# Shaping a nanobody against an Apilactobacillus acetylating enzyme

A tryptophan with acidic neighbors marks this site on the ribosomal protein acetylating enzyme of Apilactobacillus, our target. All structures and binding effects here are computed, and none has been checked by experiment.

Target sequence: MFEVPEFEVNNQKVKLEATSENHAKDLYEAIDNDRQNMRKWLPWVDDMQSVEDEQDFIQYATVEMEKQKLLMLTIMVNNQPAGLIDLHSISNVSKHASVGYWLSSKFQGHGITTKALENITKIGFDVLELHKIIVLAAVDNSKSKAVPERLGFKHEATLSQHILVRDKFMDVDLYSKIK

Starting nanobody: QVQLQESGGGLVMTGGSLRLSCAVSGRSSDLYNVAWFRQAPGKEREFVSGMRWLGTSTYSADSVKDRFTISRDKTKNTVYLQMNSLKPEDTAVYYCAANTDYYYSSLFYAPSYDYWGQGTQVTVSS

In silico complex, binder last:
């Protein structure tokens, strides 16, 4: 158990809470409102067609968190679910994981995602005892890439045709931070 | 590793029913999506019906949505496709598919699926 990270950005109260089923409605609504932009980069967005789909995903995530294969946190802004940030693909042998994130467009441009990445990285190093944390972002996704860049993550590589989004294989940039 | 084996195909008259089964073996606890796809001669493989292994929501292509029902039995490690009111247009090889990584996969797109069965033929005659 760790303390819920809490911080303020531009007079908005932000918390990172363990994702739970009572977040589903607001998370689904945020996805649905931003769908056309999010689906450009995230292959799972089209799978989310109802609140029930988000509930099913959270049930899956709960099982994976119990197995220590996933840490999924809801980005709460002013006590409302507004996005997700996670550590996934966790290797407990090699002590590394990848970070994924998205934030409602209503709250973008204020440094919230950057602070969320900073905080989940600290959790990954200090609580999960990870050694290396990785962010992958499509080469053309400038907003997503800016987040690890602002925190001084090292650009290690560009991986050719690494992510399939719908029917298109995309190049991704790999950013990392070592403890 | 996950292995998939379909059964239950065959010849059926228009208006008839079939139930396809897909036996899942190996690490079924890792499954995220399960789905049925089909491929008619000379056509591309197309999505038929899919669901989350751990969830209850189901999705079916518009062409089959009121006639076909996907389900699964986790205790038997089996995925099913109940096919009712069959039409000649439903004639195809039917494939069971699964994937295991929520972050890099999608329910609807065949290239997102890592594990495939060998297929079972369904033929609907007039």
């Amino acid at each position: 158990m760790f303390e819920v990270p809490e911080f303020e950005v531009n007079n908005q109260k932000v918390k990172l809470e363990a994702t739970s089923e009572n977040h589903a409605k607001d998370l689904y609504e945020a996805i649905d409102n931003d769908r056309q932009n999010m689906r450009k980069w995230l292959p799972w967005v089209d799978d989310m067609q109802s609140v029930e789909d988000e509930q099913d995903f959270i049930q899956y995530a709960t099982v994976e968190m119990e197995k220590q294969k996933l840490l999924m946190l809801t980005i709460m802004v002013n006590n409302q679910p507004a996005g997700l940030i996670d550590l996934h693909s966790i290797s407990n042998v090699s002590k590394h994981a990848s970070v994924g994130y998205w934030l409602s467009s209503k709250f973008q441009g204020h440094g919230i995602t950057t602070k969320a990445l900073e905080n989940i990285t600290k959790i990954g190093f200090d609580v999960l005892e990870l050694h290396k944390i990785i962010v992958l972002a499509a080469v053309d996704n400038s907003k997503s890439k800016a987040v690890p860049e602002r925190l001084g993550f090292k650009h290690e590589a560009t991986l050719s045709q690494h992510i399939l989004v719908r029917d298109k294989f995309m190049d991704v940039d790999l950013y990392s931070k070592i403890k | 590793q996950v292995q998939l084996q379909e059964s239950g195909g065959g010849l059926v008259m228009t208006g008839g029913s079939l139930r396809l089964s897909c036996a899942v073996s190996g690490r079924s606890s890792d499954l995220y999506n399960v789905a049925w796809f089909r491929q008619a001669p000379g056509k591309e493989r197309e999505f038929v019906s899919g669901m989350r292994w751990l969830g209850t929501s189901t999705y079916s292509a518009d062409s089959v949505k009121d006639r076909f029902t996907i389900s699964r039995d986790k205790t038997k490690n089996t995925v099913y496709l109940q096919m009712n009111s069959l039409k000649p247009e439903d004639t195809a090889v039917y494939y069971c598919a699964a994937n295991t990584d929520y972050y890099y996969s999608s329910l609807f797109y065949a290239p997102s699926y890592d594990y495939w069965g060998q297929g079972t033929q369904v033929t609907v005659s007039s």

Numbering is sequential along each chain and follows no antibody scheme. Mutations are always in the binder, whose binding loops are CDR1, CDR2 and CDR3. Each round is compared with the current lead, initially the starting nanobody.

## The aromatic patch and neighboring strands

Problem 1. What do D30W in CDR1 and Y102V and F108E in CDR3 do together?

Solution. The variant underperforms badly in silico, and no reliable pose emerges. Binder Asp30 gives up its salt bridge to target Lys69, valine replaces a ring nestled among target Phe57, Tyr60, Leu70 and Met72, and glutamate arrives near target Asp46 and Asp47. Any of these could be responsible.

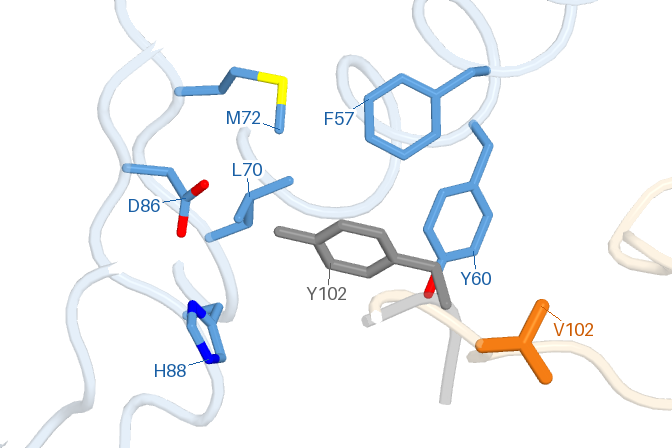
Y102V near target Phe57, Tyr60 and Asp86, with the old side chain gray, the new orange and target residues blue. In every panel, a dashed line is a polar contact in that particular model; the discussion ignores those that don't recur across predictions.

Problem 2. How does L54I in CDR2 fare with Y102P?

Solution. The pair outperforms the start in silico and becomes the current lead. Binder Ile54 keeps target Tyr60 and Val63 and adds Gln59. Proline retains only target Tyr60, but binder Tyr103 takes over the hydrogen bond to target Asp86, and binder Ser105 bonds backbone to backbone with target Trp44. Proline may favor a useful loop shape, though neither mutation is tested alone.

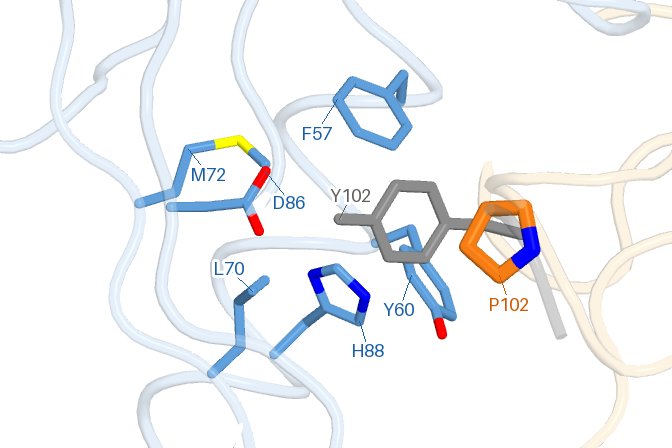
Y102P beside target Phe57, Tyr60 and Asp86.

Problem 3. What follows from Y103D and Y109N in CDR3?

Solution. This design falls far behind in silico and has no dependable pose. It removes the rings lying against target Asp86, His88 and Arg166, and the new aspartate plausibly repels target Asp86.

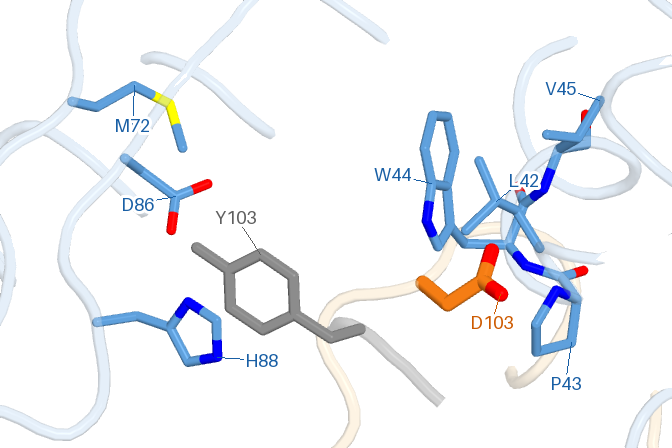
Y103D laid onto the earlier design's pose, near target Trp44, Asp86 and His88.

## Around the target's Asp47

Problem 4. What does N33R in CDR1 do alone?

Solution. It outperforms in silico and is carried forward. Asparagine only grazes target Asp47, whereas the longer, positive arginine forms a salt bridge with it. Binder Arg52 also moves a salt bridge from target Asp47 to Asp53, so the gain may reflect better coverage of this acidic surface.

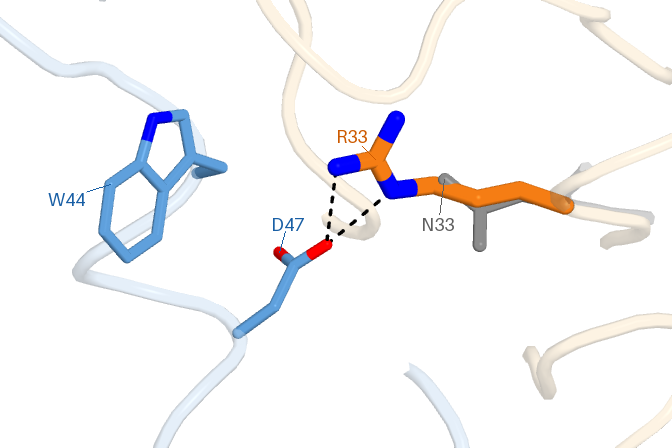
N33R with target Trp44 and Asp47.

Problem 5. How do R33L and the CDR2 mutation S57Y compare?

Solution. Together they underperform the current lead in silico. Leucine cannot pair with target Asp47. Tyrosine rests against target Glu52 and Asp53 but loses serine's side-chain hydrogen bond to target Asp56. Lost polar pairing is a likely cause.

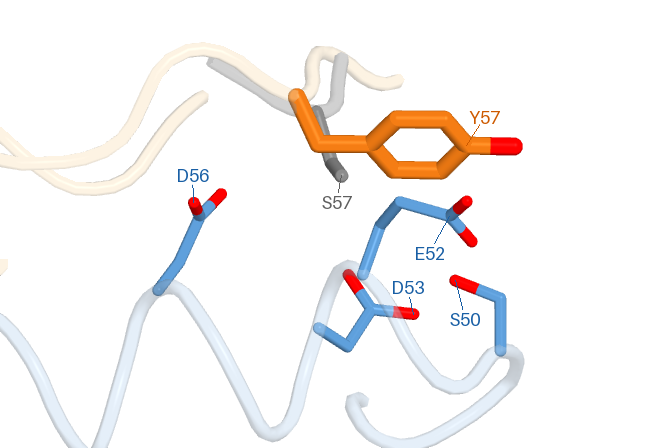
S57Y near target Glu52, Asp53 and Asp56.

Problem 6. What happens with S105D and S106R in CDR3?

Solution. The result is a large drop in silico. Binder Asp105 brings negative charge near target Asp47, and the backbone bond to target Trp44 disappears. Binder Arg106 reaches the backbone of target Arg166, but this position and binder Arg33 both lose their bonds to target Asp47, probably a poor exchange.

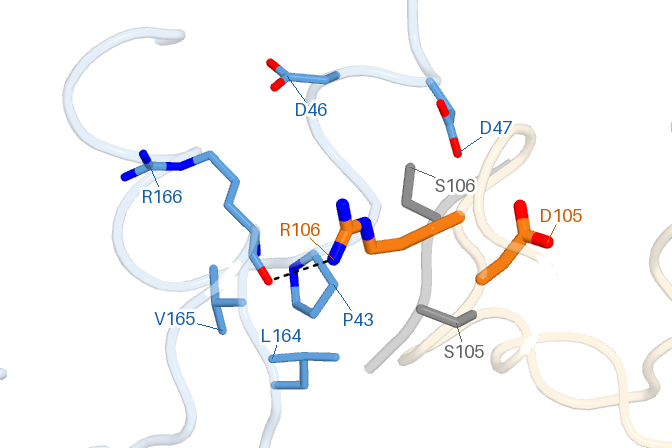
S106R and S105D near target Pro43, Asp47 and Arg166.

Problem 7. Where does Y32R in CDR1, with F108Y and Y109L in CDR3, leave the design?

Solution. It underperforms by a wide margin in silico. Binder Arg32 still meets target Phe57 and Tyr60, though a charged group may suit those rings less well. Binder Tyr108 stays against target Asp46, while binder Leu109 gains target Leu164 but lacks the hydroxyl that bonds to Asp46. These modest contact changes do not fully explain the loss.

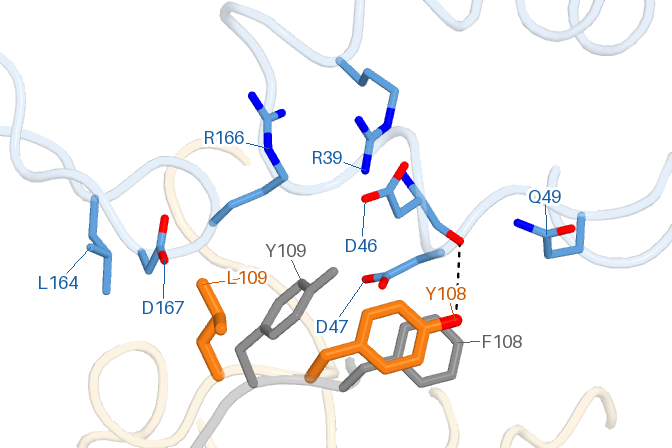
Y109L and F108Y beside target Asp46, Leu164 and Arg166.

Problem 8. What about R52Y in CDR2 with P102L and S106T in CDR3?

Solution. In silico, the trio heavily underperforms. Binder Tyr52 hydrogen-bonds to target Asp47 but cannot replace arginine's salt bridges to target Asp53 and Asp56. Binder Leu102 adds target Phe57, and threonine preserves serine's contacts, making the lost charge the main suspect.

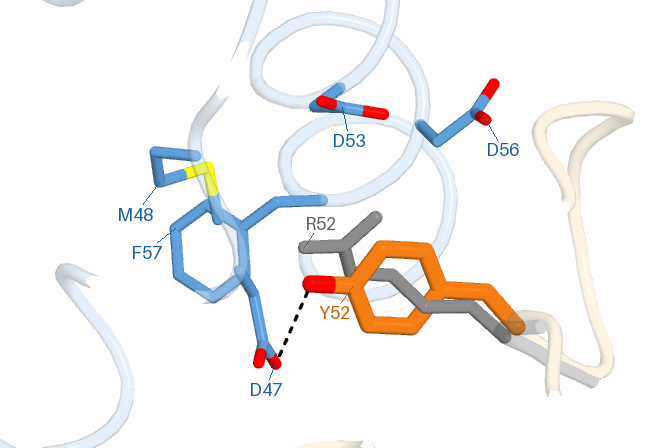
R52Y among target Asp47, Asp53 and Asp56.

Problem 9. How does R33K, which conserves charge, compare?

Solution. Lysine underperforms arginine in silico. The salt bridge to target Asp47 survives, but binder Arg52 loses its bridge to target Asp56. Arginine's broad guanidinium group may organize this network better than lysine's compact amine.

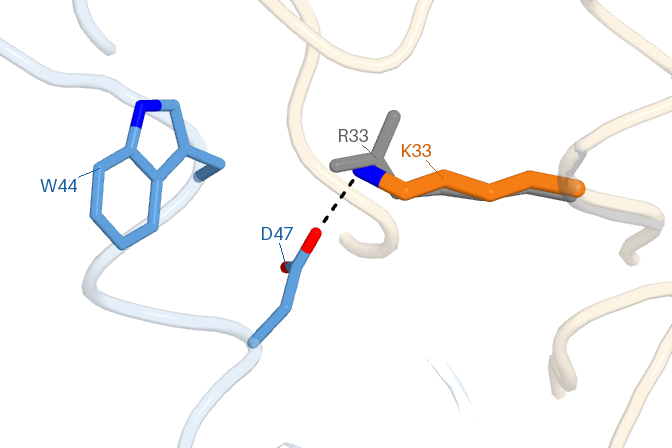
R33K with target Trp44 and Asp47.

## The helical face and its flanks

Problem 10. What is the effect of L31I in CDR1?

Solution. The designs tie in silico, so the lead stays. Leucine merely brushes target Tyr60 and isoleucine makes no lasting contact, suggesting a peripheral position.

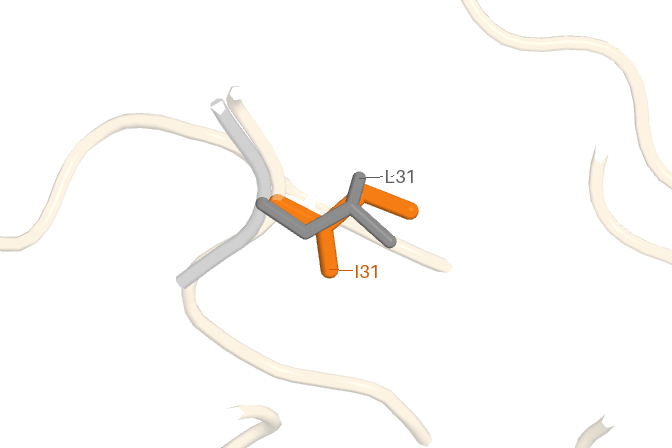
L31I, with no target residue close enough to draw.

Problem 11. How does T56H in CDR2 fare?

Solution. It performs about equally in silico and is not kept. This position bonds to target Asp56 through its backbone, which histidine supplies just as threonine does.

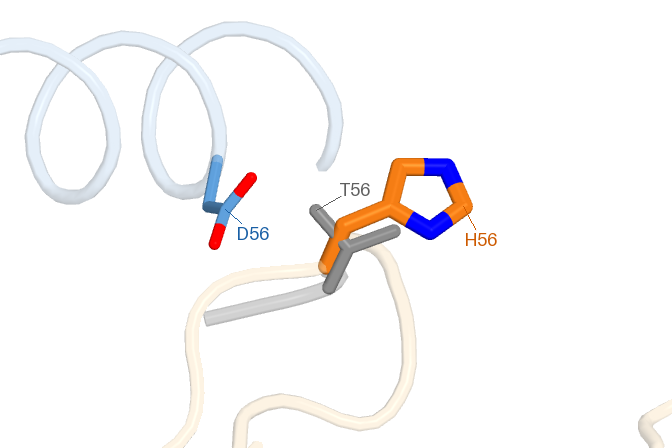
T56H beside target Asp56.

Problem 12. What comes of combining S57D and Y103R?

Solution. Performance is level in silico, and the lead is unchanged. Binder Arg103 forms a salt bridge with target Asp86 and a hydrogen bond with target His88. Binder Asp57, however, loses the bonds to target Asp56 and faces the like charges of target Glu52 and Asp53. A gain and a penalty may cancel.

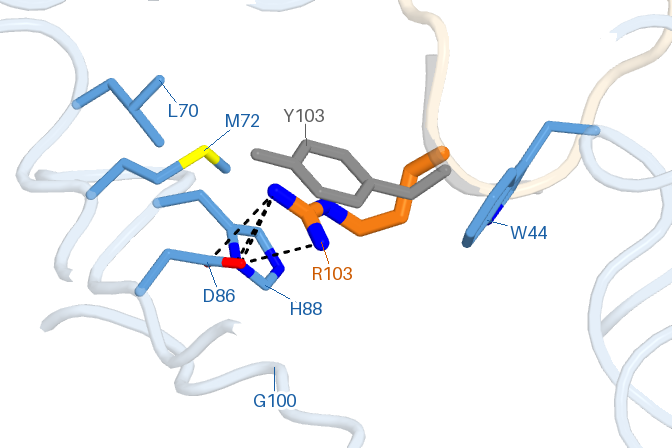
Y103R near target Trp44, Asp86 and His88.

Problem 13. What do S57T and Y59H in CDR2 do alongside A110P in CDR3?

Solution. They outperform in silico, and all three enter the current lead. Binder Thr57 keeps the bonds to target Asp56 while touching target Glu52 and hydrogen-bonding to its backbone. Binder His59 retains a hydrogen bond to target Asp53 and adds one to target Gln49. Binder Pro110 has no stable contact but might stiffen the loop. The credit cannot be divided.

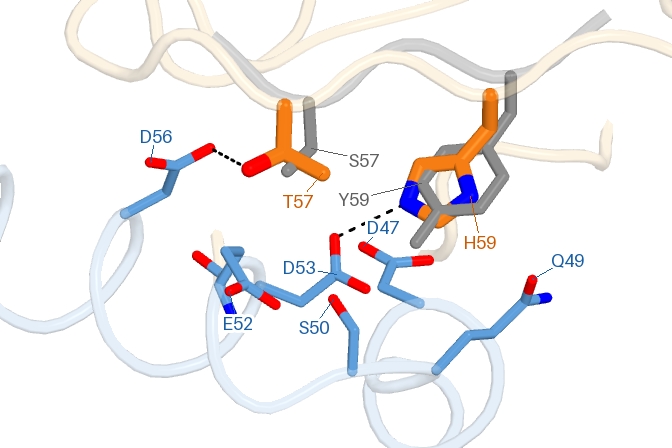
S57T and Y59H with target Gln49, Glu52, Asp53 and Asp56.

Problem 14. How does R33Y perform with Y104V in CDR3?

Solution. It roughly matches the lead in silico and is set aside. Binder Tyr33 lies against target Asp47 and hydrogen-bonds to it, perhaps standing in for the salt bridge. The shorter Val104 of the binder no longer reaches target Ile163, and the backbone bond to target Trp44 goes, with no evident net cost.

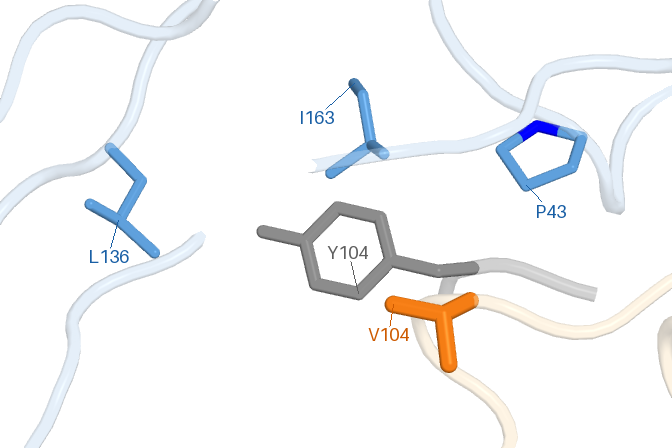
Y104V near target Pro43, Leu136 and Ile163.

Problem 15. What does F108Y do by itself?

Solution. It makes little difference in silico, and phenylalanine stays. Either ring leans on target Asp46, which suggests that the loss in round 7 comes from Y32R, Y109L or both.

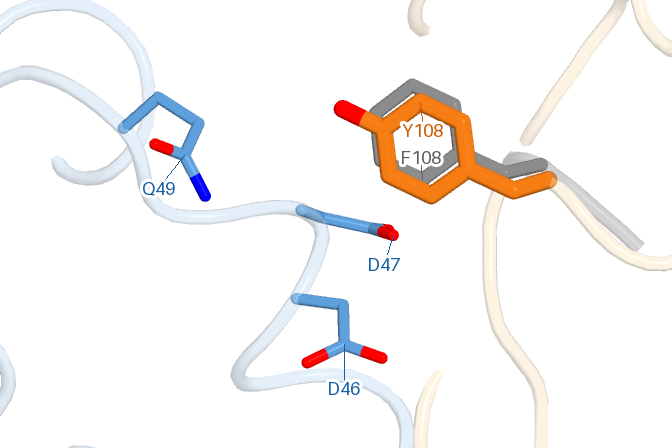
F108Y beside target Asp46, Asp47 and Gln49.

Problem 16. What happens when T57S restores serine?

Solution. The two are comparable in silico, so threonine remains. Serine keeps the backbone bond to target Asp56 and turns its hydroxyl to target Asp53. The gain in round 13 therefore probably owes more to Y59H, A110P or both.

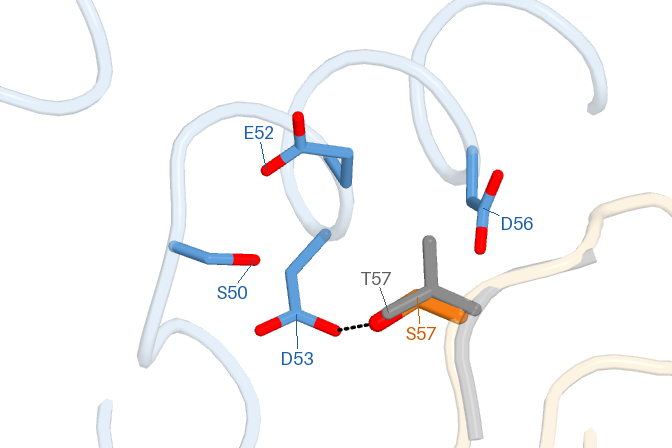
T57S near target Glu52, Asp53 and Asp56.

Problem 17. How does Y32R fare with G55N and T57V in CDR2?

Solution. The combination underperforms sharply in silico, and the pose shifts. Binder Arg32 loses target Phe57. Binder Val57, lacking a hydroxyl, still touches target Glu52 but makes no hydrogen bonds to the target. Binder Asn55 picks up bonds to target Glu52 and Asp56, apparently too little to compensate, while binder Asp30 parts from target Lys69. No single mutation can be blamed.

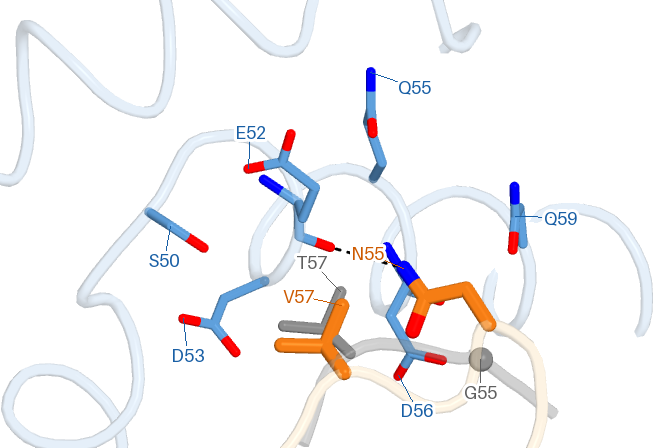
T57V and G55N with target Glu52, Asp53 and Asp56.

## The whole interface

The best design is the lead from round 13, which far outperforms the start in silico and has a confidently predicted interface. It carries N33R, L54I, S57T, Y59H, Y102P and A110P.

Final nanobody: QVQLQESGGGLVMTGGSLRLSCAVSGRSSDLYRVAWFRQAPGKEREFVSGMRWIGTTTHSADSVKDRFTISRDKTKNTVYLQMNSLKPEDTAVYYCAANTDPYYSSLFYPPSYDYWGQGTQVTVSS

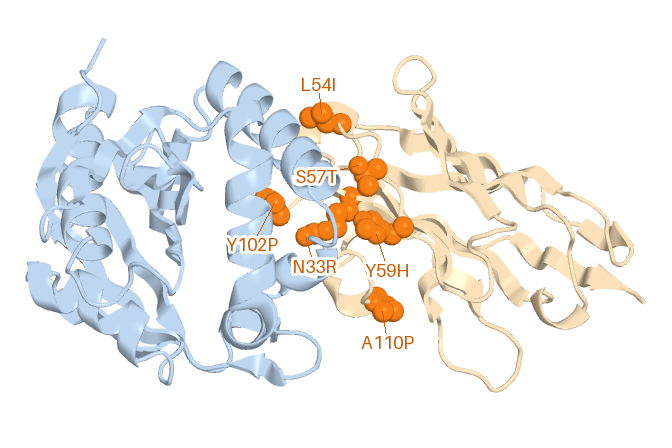
The final complex, with the target pale blue, the binder pale orange and side chains that differ from the start as orange spheres.

The predictions favor positive and hydrogen-bonding groups over the target's acidic helices. Binder Arg33 pairs with target Asp47, binder Arg52 with target Asp53 and Asp56, and binder His59 with target Gln49 and Asp53. A small hydroxyl side chain, serine or threonine, suits binder position 57.

Around target Tyr60, the models favor uncharged packing from binder Tyr32, Ile54 and Pro102. Further along CDR3, they favor keeping binder Tyr103 against target Asp86 and His88, serines at 105 and 106 beside target Trp44 and Pro43, and binder Tyr109 against target Arg166. Binder positions 31, 56 and 108 tolerate the mutations tried.

The predictions discourage lysine at binder position 33. Less certainly, because the evidence comes from combined mutations, they also discourage leucine there, arginine at 32, removing the charge at 52, and placing new acidic side chains beside the target's own.